Target, a bacterial DUF4258 domain-containing protein: MFQRRISMEDIRRVLETGEVIEEYPDDTPYPSRLILGWNGTKPLHVVIADNNEDKETIIITAYEPNQNEWESGFKRRKLE

Starting antibody Fv: VH: QVQLKESGPGILQPSQTLSLTCSFSGFDPKKTLGLISWIRQPSGKGLEWLAHILWPNVKDYNPSLKSRLKISKDTSNNQVFLKITSVDTADTATYYCVQSRGIYWGQGTSVTVSS VL: DIVLTQSPGSLAVSLGQRATISCRASESPDKFFGPIMHWYQQKPGQPPKLLIYRASKLASGIPDRFSGSGSRTDFTLTINPVEADDVATYYCQQQFVDLVTFGAGTKLEIK

Predicted structure:
């Protein structure tokens, strides 16, 4: 059960039509990437790792990005 | 090389707030997802996940403990913090901070809530 | 919430034999996306060490006598052959999005 009330349909839409905005090739034990998508005007971030051998997408987390941490458009982290 | 080190009070009394610090090095949280987790283990017992934080300030908590937990970060000093309010003897455990989803573990810090 | 049930709670295995440890999830959290299942080894006085990630993938530096299998709700860690260095407690862990739970552990001993 998702604690953030993001549906699996929303996550699938992001995976199908979203944009990879960050990649973490050095993340261990498995590489991951951050995908930006939208539910209407609501931005969604989904973090995944791909299991290409089994053709399986592994969802690590999903959240609505916070405007305090992200620039407009939610693609770039704010400078600190 | 990733290094993680926990620190805490050692001993505290029931009803107090447990404050834990994870100091880390060997990765740049601004260039990664930066996921750090807290996991605890009472002596002779199993592992319990408490919380994690991602560097864009995304936080998740163990639902059974959520009302008592607060995780936060200080990017400037490479630290992650966990607070557990209203402690009792069931909170006596070794507390670990963990990075890379279980690859890098700190040595743990022992916390005893004395009766 | 997803409860992981490990069995057995402990087992004693002769050197050179096969050890099999089971982990069963109380439910599958989604019909299409399964949980991420990991296996850890923990020796006394040490933090846990990752053995198997994503049910069947061997972690870096772990010998291939450790293997994992399973899907959906039923997962297995196999140690074959068992060596003296394998005396430890083994934990399964599931992760599905923002939920992380551990099994209660299985203590492996050499008989």
């Amino acid at each position: 059960m998702f604690q953030r009330r993001i549906s699996m349909e929303d996550i699938r839409r992001v995976l199908e039509t979203g944009e990879v905005i960050e990649e973490y090739p050095d993340d261990t034990p498995y590489p991951s990437r951050l995908i930006l998508g939208w539910n209407g005007t609501k931005p969604l971030h989904v973090v995944i790792a791909d299991n290409n051998e089994d053709k399986e997408t592994i969802i690590i987390t999903a959240y609505e990005p916070n405007q305090n941490e992200w620039e407009s458009g939610f693609k770039r982290r704010k400078l600190e | 090389q990733v290094q993680l080190k926990e620190s805490g009070p050692g001993i505290l009394q029931p009803s107090q707030t447990l404050s834990l610090t994870c100091s880390f090095s060997g990765f740049d949280p601004k260039k990664t997802l930066g996921l750090i987790s807290w996991i605890r283990q009472p002596s002779g017992k199993g592992l319990e996940w408490l919380a994690h934080i991602l560097w864009p300030n995304v936080k998740d908590y163990n639902p059974s403990l959520k009302s008592r937990l607060k995780i936060s970060k200080d990017t400037s000093n490479n630290q992650v913090f966990l607070k557990i309010t209203s402690v009792d003897t069931a909170d006596t455990a070794t507390y670990y901070c963990v990075q890379s989803r279980g690859i890098y573990w700190g040595q743990g810090t022992s916390v005893t809530v004395s009766s | 919430d997803i409860v992981l049930t490990q069995s057995p709670g402990s087992l004693a295995v002769s050197l050179g034999q096969r050890a099999t440890i089971s982990c069963r999830a109380s439910e599958s959290p989604d019909k299409f996306f399964g949980p991420i299942m990991h296996w850890y080894q923990q020796k006394p006085g040490q933090p846990p060490k990752l053995l198997i990630y994503r049910a069947s993938k061997l972690a870096s530096g772990i010998p291939d006598r450790f293997s994992g299998s399973g899907s959906r709700t039923d997962f297995t860690l196999t140690i074959n052959p068992v060596e003296a260095d394998d005396v430890a407690t083994y934990y399964c862990q599931q992760q599905f999005v923002d939920l992380v739970t551990f099994g209660a552990g299985t203590k492996l001993e050499i008989k």

The site spans the target's N-terminus, the helix bearing Met8 and Arg12, a loop around Pro29, and the strand running through Ile58 to Tyr63. Binder residues carry H: (heavy) or L: (light), numbered sequentially along each chain; target residues have no prefix. All structures and effects come from a prediction model, and real binding may differ. Each step modifies the working design, the best so far.

## Step 1

Problem: Categorise H:Asp60 to Tyr, L:Phe32 to Gly and L:Arg54 to Asn, together: affinity-enhancing, affinity-reducing or affinity-neutral.

Solution: Affinity-reducing, as predicted. In CDR-H2, H:Tyr60 hydrogen-bonds to Thr61 and the Ala62 backbone but gives up a salt bridge with Arg4. The smaller light-chain residues lose their hold on Arg12 and Tyr30. Any of these losses could matter.

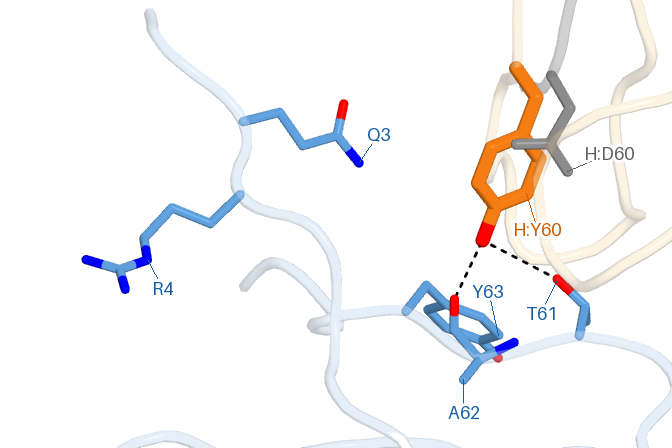
H:Asp60 to Tyr near Arg4, Thr61 and Ala62, with the old side chain gray, the new orange and target residues blue. The close-ups each come from a single predicted structure, whose polar contacts are dashed; some don't hold up in repeat predictions, and the text doesn't count them.

## Step 2

Problem: Is combining H:Leu33 to Ala, H:Pro56 to Trp and H:Ser100 to Gly a gain or a loss for binding?

Solution: A predicted gain, giving a new working design. Where proline reached only Trp70, H:Trp56 lies against Tyr24, Tyr63, Trp70 and Arg77 and hydrogen-bonds to Tyr63. A broad ring plausibly suits this aromatic patch. H:Ala33 trades Val47 contact for a backbone hydrogen bond to Asp27, while H:Gly100 loses the bond to Thr28. No swap earns sole credit.

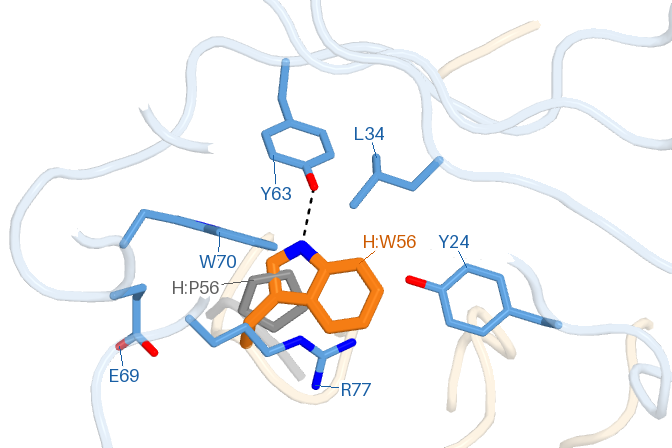
H:Pro56 to Trp among Tyr24, Tyr63, Trp70 and Arg77.

## Step 3

Problem: What happens to binding with H:Lys31 to Leu, L:Phe33 to Leu and L:Lys57 to Tyr?

Solution: It is predicted to fall sharply, and the model cannot place the binder reliably. Beforehand, L:Phe33 in CDR-L1 nestles against Met8, Arg12, Leu15 and Ile59, L:Lys57 pairs with Asp54, and H:Lys31 only grazes the target. Losing the ring or the charge may be responsible.

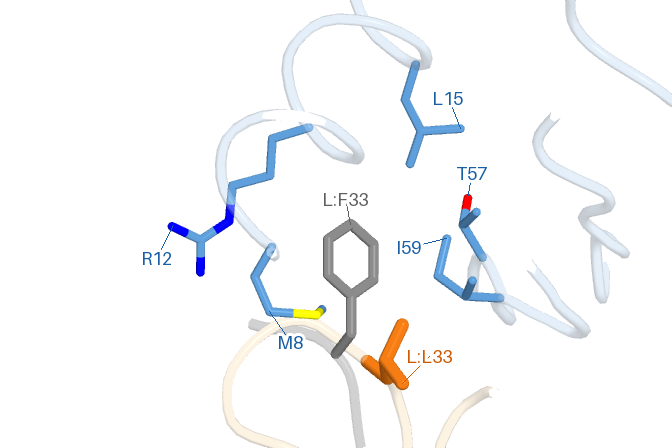
L:Phe33 to Leu beside Met8, Arg12, Leu15 and Ile59.

## Step 4

Problem: Should H:Arg101 to Leu bind worse than the working design?

Solution: Yes, far worse in the model. This CDR-H3 arginine forms a salt bridge with Asp27 and hydrogen bonds to Ser32 and the Thr28 backbone. Leucine keeps only contact with Pro29, apparently leaving the loop's polar groups unserved.

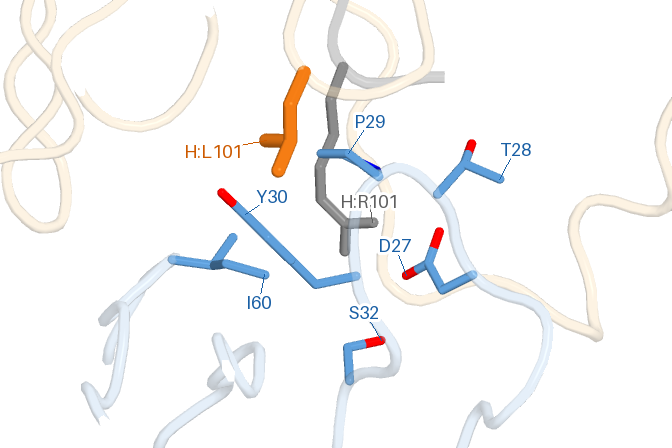
H:Arg101 to Leu near Asp27, Thr28, Pro29 and Ser32.

## Step 5

Problem: Does H:Arg101 to Ser retain less affinity than the working design?

Solution: Yes, it is expected to retain less, though the drop is milder than with leucine. Serine is polar but probably too short to replace arginine's bonds, and merely brushes Thr28 and Pro29. CDR-H2 also loses bonds to Gln3 and Arg4.

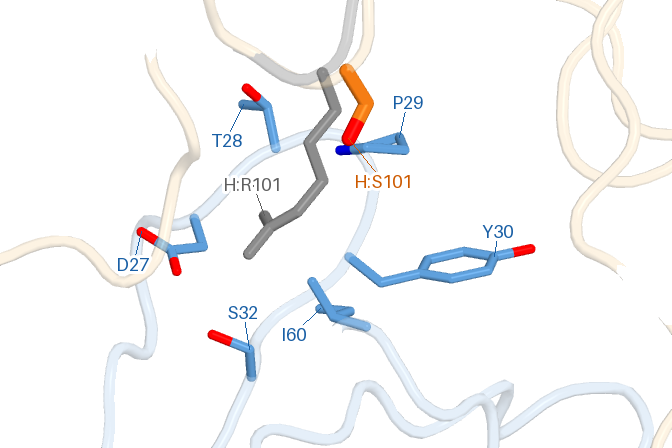
H:Arg101 to Ser near Asp27, Thr28 and Pro29.

## Step 6

Problem: If you tried L:Asp30 to Val, L:Tyr53 to Phe and L:Phe96 to Ala, what would you anticipate?

Solution: A predicted decline. Framework L:Phe53 preserves contact with Pro29 and Tyr30. However, L:Val30 loses Met8 and the Arg12 salt bridge, and L:Ala96 no longer reaches Phe2 or Met8. Uncovering the helix may be the cost.

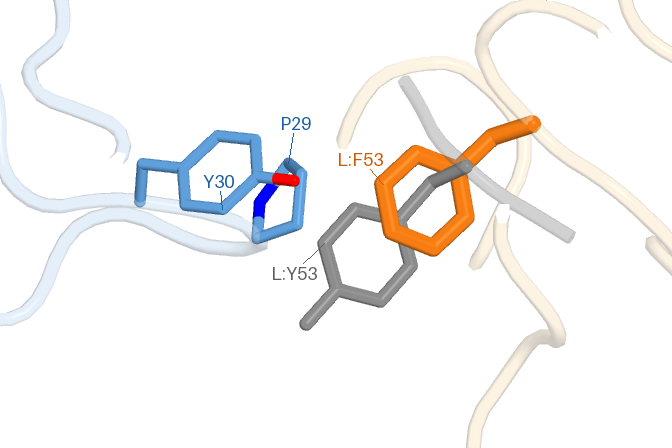
L:Tyr53 to Phe beside Pro29 and Tyr30.

## Step 7

Problem: Categorise the effect on affinity of H:Val58 to Gly, H:Arg101 to Glu and L:Ile36 to Pro.

Solution: Strongly affinity-reducing in the prediction, with the binder shifting position. Glutamate brings negative charge where arginine paired with Asp27, which probably repels. The other swaps largely remove hydrophobic contact with Tyr63 and Ile58, so the blame cannot be divided.

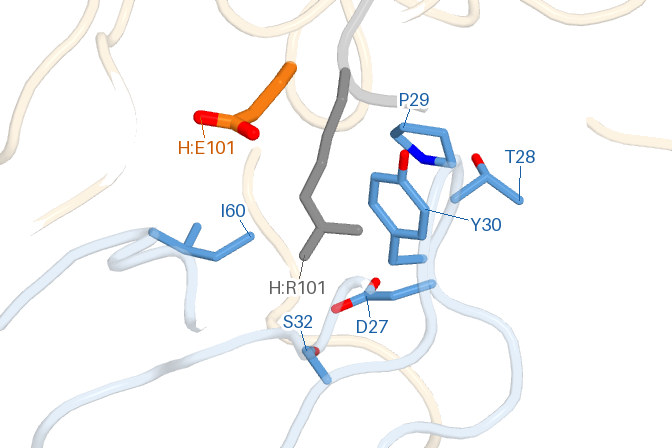
H:Arg101 to Glu near Asp27, Pro29 and Ile60.

## Step 8

Problem: In your view, is H:Lys30 to Thr a gain or a loss?

Solution: A modelled gain, and it joins the working design. The CDR-H1 lysine hardly meets Arg77, whereas H:Thr30 hydrogen-bonds to it through the binder's backbone. Removing a positive charge beside arginine may let the loop settle closer.

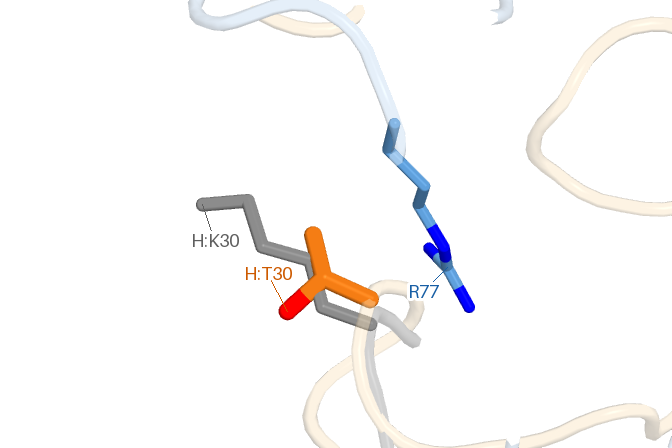
H:Lys30 to Thr beside Arg77.

## Step 9

Problem: What happens to binding with H:Asn57 to Gln, H:Val58 to Lys and H:Tyr61 to Gly?

Solution: It is predicted to go down. H:Gln57 leaves Glu69 for the backbones of Glu64 and Asn66, and H:Lys58 still touches Tyr63. H:Gly61 loses the backbone bond to Gln3, and its neighbours release Arg4. The new bonds apparently do not repay the loosened N-terminus.

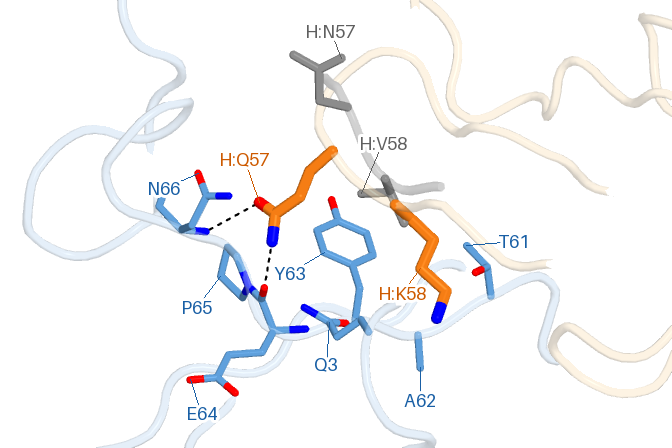
H:Asn57 to Gln and H:Val58 to Lys near Tyr63, Glu64, Pro65 and Asn66.

## Step 10

Problem: Should L:Val97 to Ala bind worse than the working design?

Solution: Yes, worse by prediction. In CDR-L3, valine fits against Phe2, Thr61 and Ala62; alanine only skims Met1 and Ile60. It probably underfills this space, and the distant salt bridge from H:Arg101 to Asp27 also disappears.

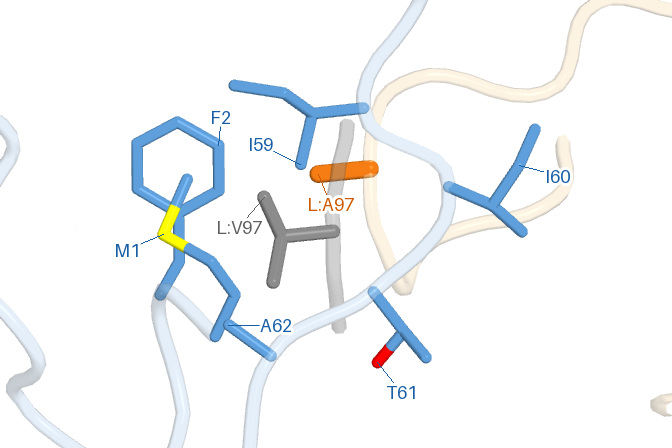
L:Val97 to Ala near Phe2, Ile60, Thr61 and Ala62.

## Step 11

Problem: Does H:Tyr61 to Thr retain less affinity?

Solution: Yes, less in the model. The backbone bond to Gln3 survives, so local contacts do not explain the result. Elsewhere, H:Thr30 releases Arg77 and H:Leu54 leaves Tyr63, suggesting that tyrosine supports the interface indirectly.

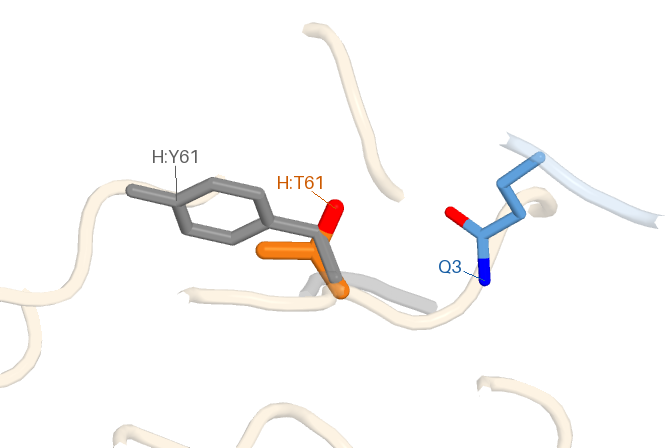
H:Tyr61 to Thr beside Gln3.

## Step 12

Problem: What would you anticipate from H:Arg101 to His, L:Phe96 to Met and L:Asp98 to Ser?

Solution: A computed decline. Histidine touches Pro29, Tyr30 and Ile60 but lacks arginine's polar bonds. L:Met96 lets go of Met1, Phe2 and Met8. L:Ser98 gains hydrogen bonds to Ile60 and Thr61 while surrendering the Arg4 salt bridge. Losing both charge pairs may outweigh those gains.

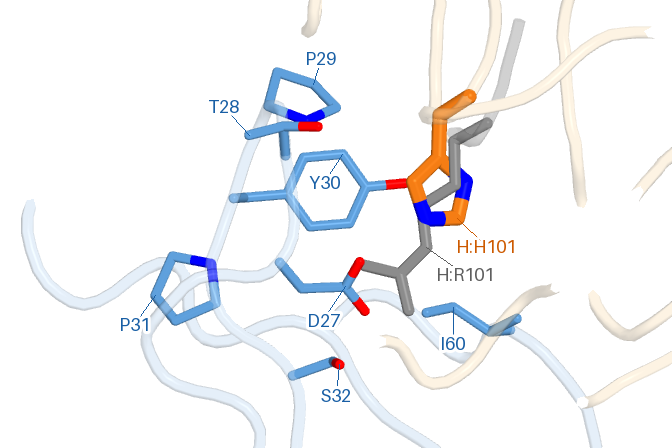
H:Arg101 to His near Asp27, Pro29, Tyr30 and Ile60.

## Step 13

Problem: Categorise the effect on affinity of H:Trp56 to Tyr, H:Arg101 to Trp and L:Val97 to Ile.

Solution: Strongly affinity-reducing, the model predicts. H:Tyr56 hydrogen-bonds to Glu22 and Tyr24 but abandons Tyr63 and Trp70. H:Trp101 exchanges the Asp27 salt bridge for nonpolar contact with Ile58 and Ile60, and L:Ile97 moves from Phe2 and Ala62 to Ile59. The added bulk seems unable to replace what is lost.

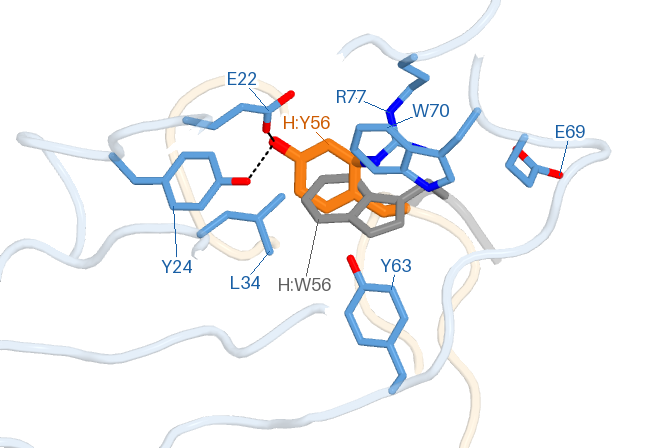
H:Trp56 to Tyr among Glu22, Tyr24, Tyr63, Trp70 and Arg77.

## Step 14

Problem: Is H:Arg101 to Met a gain or a loss for binding?

Solution: A large predicted loss. Methionine is long and flexible enough to touch Pro29 and Ile60, but forms none of arginine's bonds to Asp27, Tyr30 or Ser32. As with leucine, removing the charge with nothing to compensate appears costly.

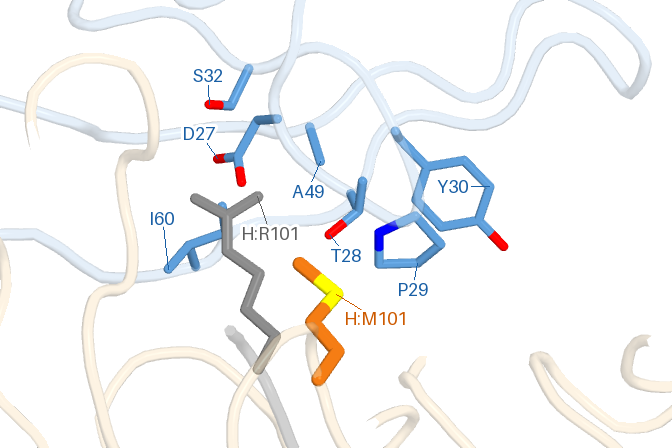
H:Arg101 to Met near Asp27, Pro29, Ser32 and Ile60.

## Step 15

Problem: What happens to binding with H:Leu35 to Lys?

Solution: It is expected to stay put, so the working design stands. Leucine has no lasting target contact, while this CDR-H1 lysine reaches Thr61 and hydrogen-bonds to the Ile60 backbone. L:Gln95 loses its own bond to that backbone, so the changes may cancel.

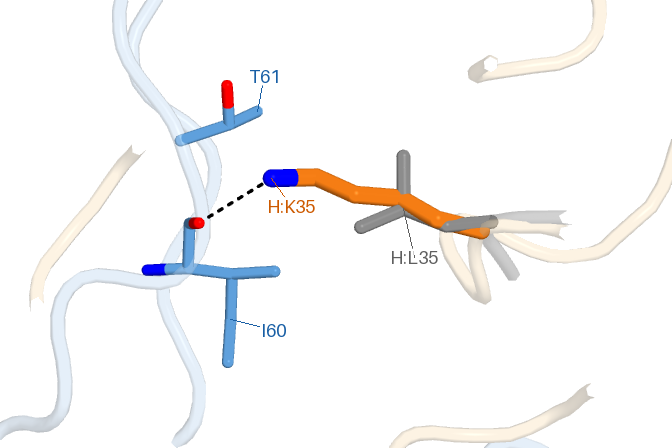
H:Leu35 to Lys beside Ile60 and Thr61.

## Step 16

Problem: Should H:Leu35 to Lys, H:Arg101 to Met and L:Met37 to Arg together bind worse than the working design?

Solution: No, they are predicted to bind better, and all are kept. H:Lys35 again bonds to the Ile60 backbone, and H:Met101 rests against Pro29 and Ile60. Neither residue at L:37 steadily touches the target. Elsewhere, H:Lys73 gains a salt bridge with Glu80.

Alone, the lysine is neutral and the methionine strongly unfavourable in the model, while L:Arg37 is never tried separately. The new positive charges may compensate for the lost arginine, but the contacts do not establish this.

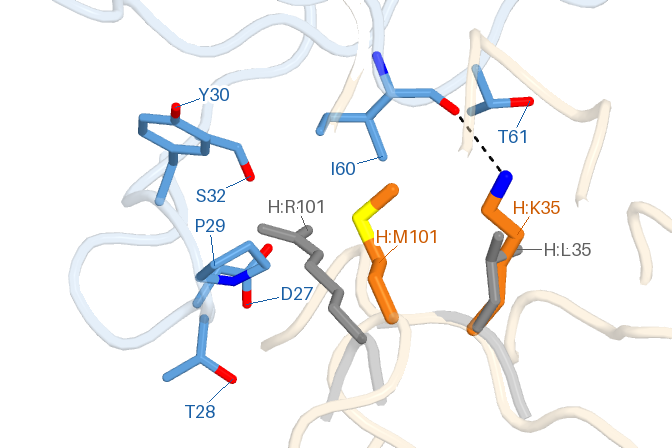
H:Arg101 to Met and H:Leu35 to Lys near Pro29, Ile60 and Thr61.

## What the target wants

The best design combines steps 2, 8 and 16. It is predicted to bind far better than the start, with a confidently modelled interface.

Final sequences: VH: QVQLKESGPGILQPSQTLSLTCSFSGFDPTKTAGKISWIRQPSGKGLEWLAHILWWNVKDYNPSLKSRLKISKDTSNNQVFLKITSVDTADTATYYCVQGMGIYWGQGTSVTVSS VL: DIVLTQSPGSLAVSLGQRATISCRASESPDKFFGPIRHWYQQKPGQPPKLLIYRASKLASGIPDRFSGSGSRTDFTLTINPVEADDVATYYCQQQFVDLVTFGAGTKLEIK

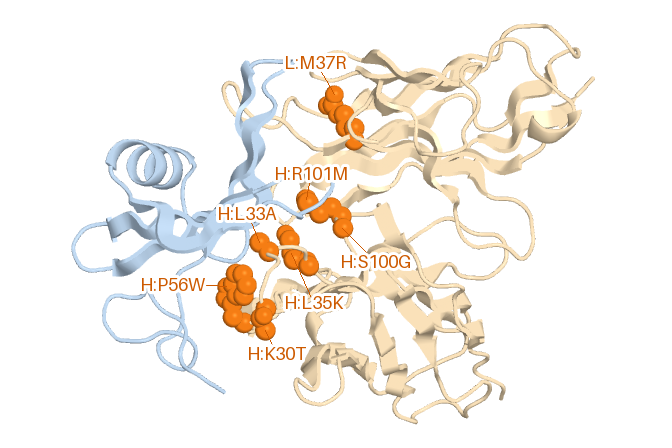
The final complex, with the target pale blue, the binder pale orange and side chains that differ from the start as orange spheres.

The predictions favor tryptophan at H:56 against Tyr24, Tyr63, Trp70 and Arg77, with small residues at H:33 and H:100, and threonine at H:30 near Arg77. They favor keeping L:Phe33 and L:Phe96 against the helix, L:Ile36 against Ile58, and aspartates at H:60 and L:98 to pair with Arg4, although these are tested only in groups. Single swaps support retaining L:Val97 and H:Tyr61.

At H:101, the predictions favor arginine facing Asp27, or methionine against Pro29 and Ile60 when H:Lys35 and L:Arg37 accompany it. They argue against replacing that arginine alone, breaking the Arg4 salt bridges, or shrinking the hydrophobic side chains that cover the helix and strand.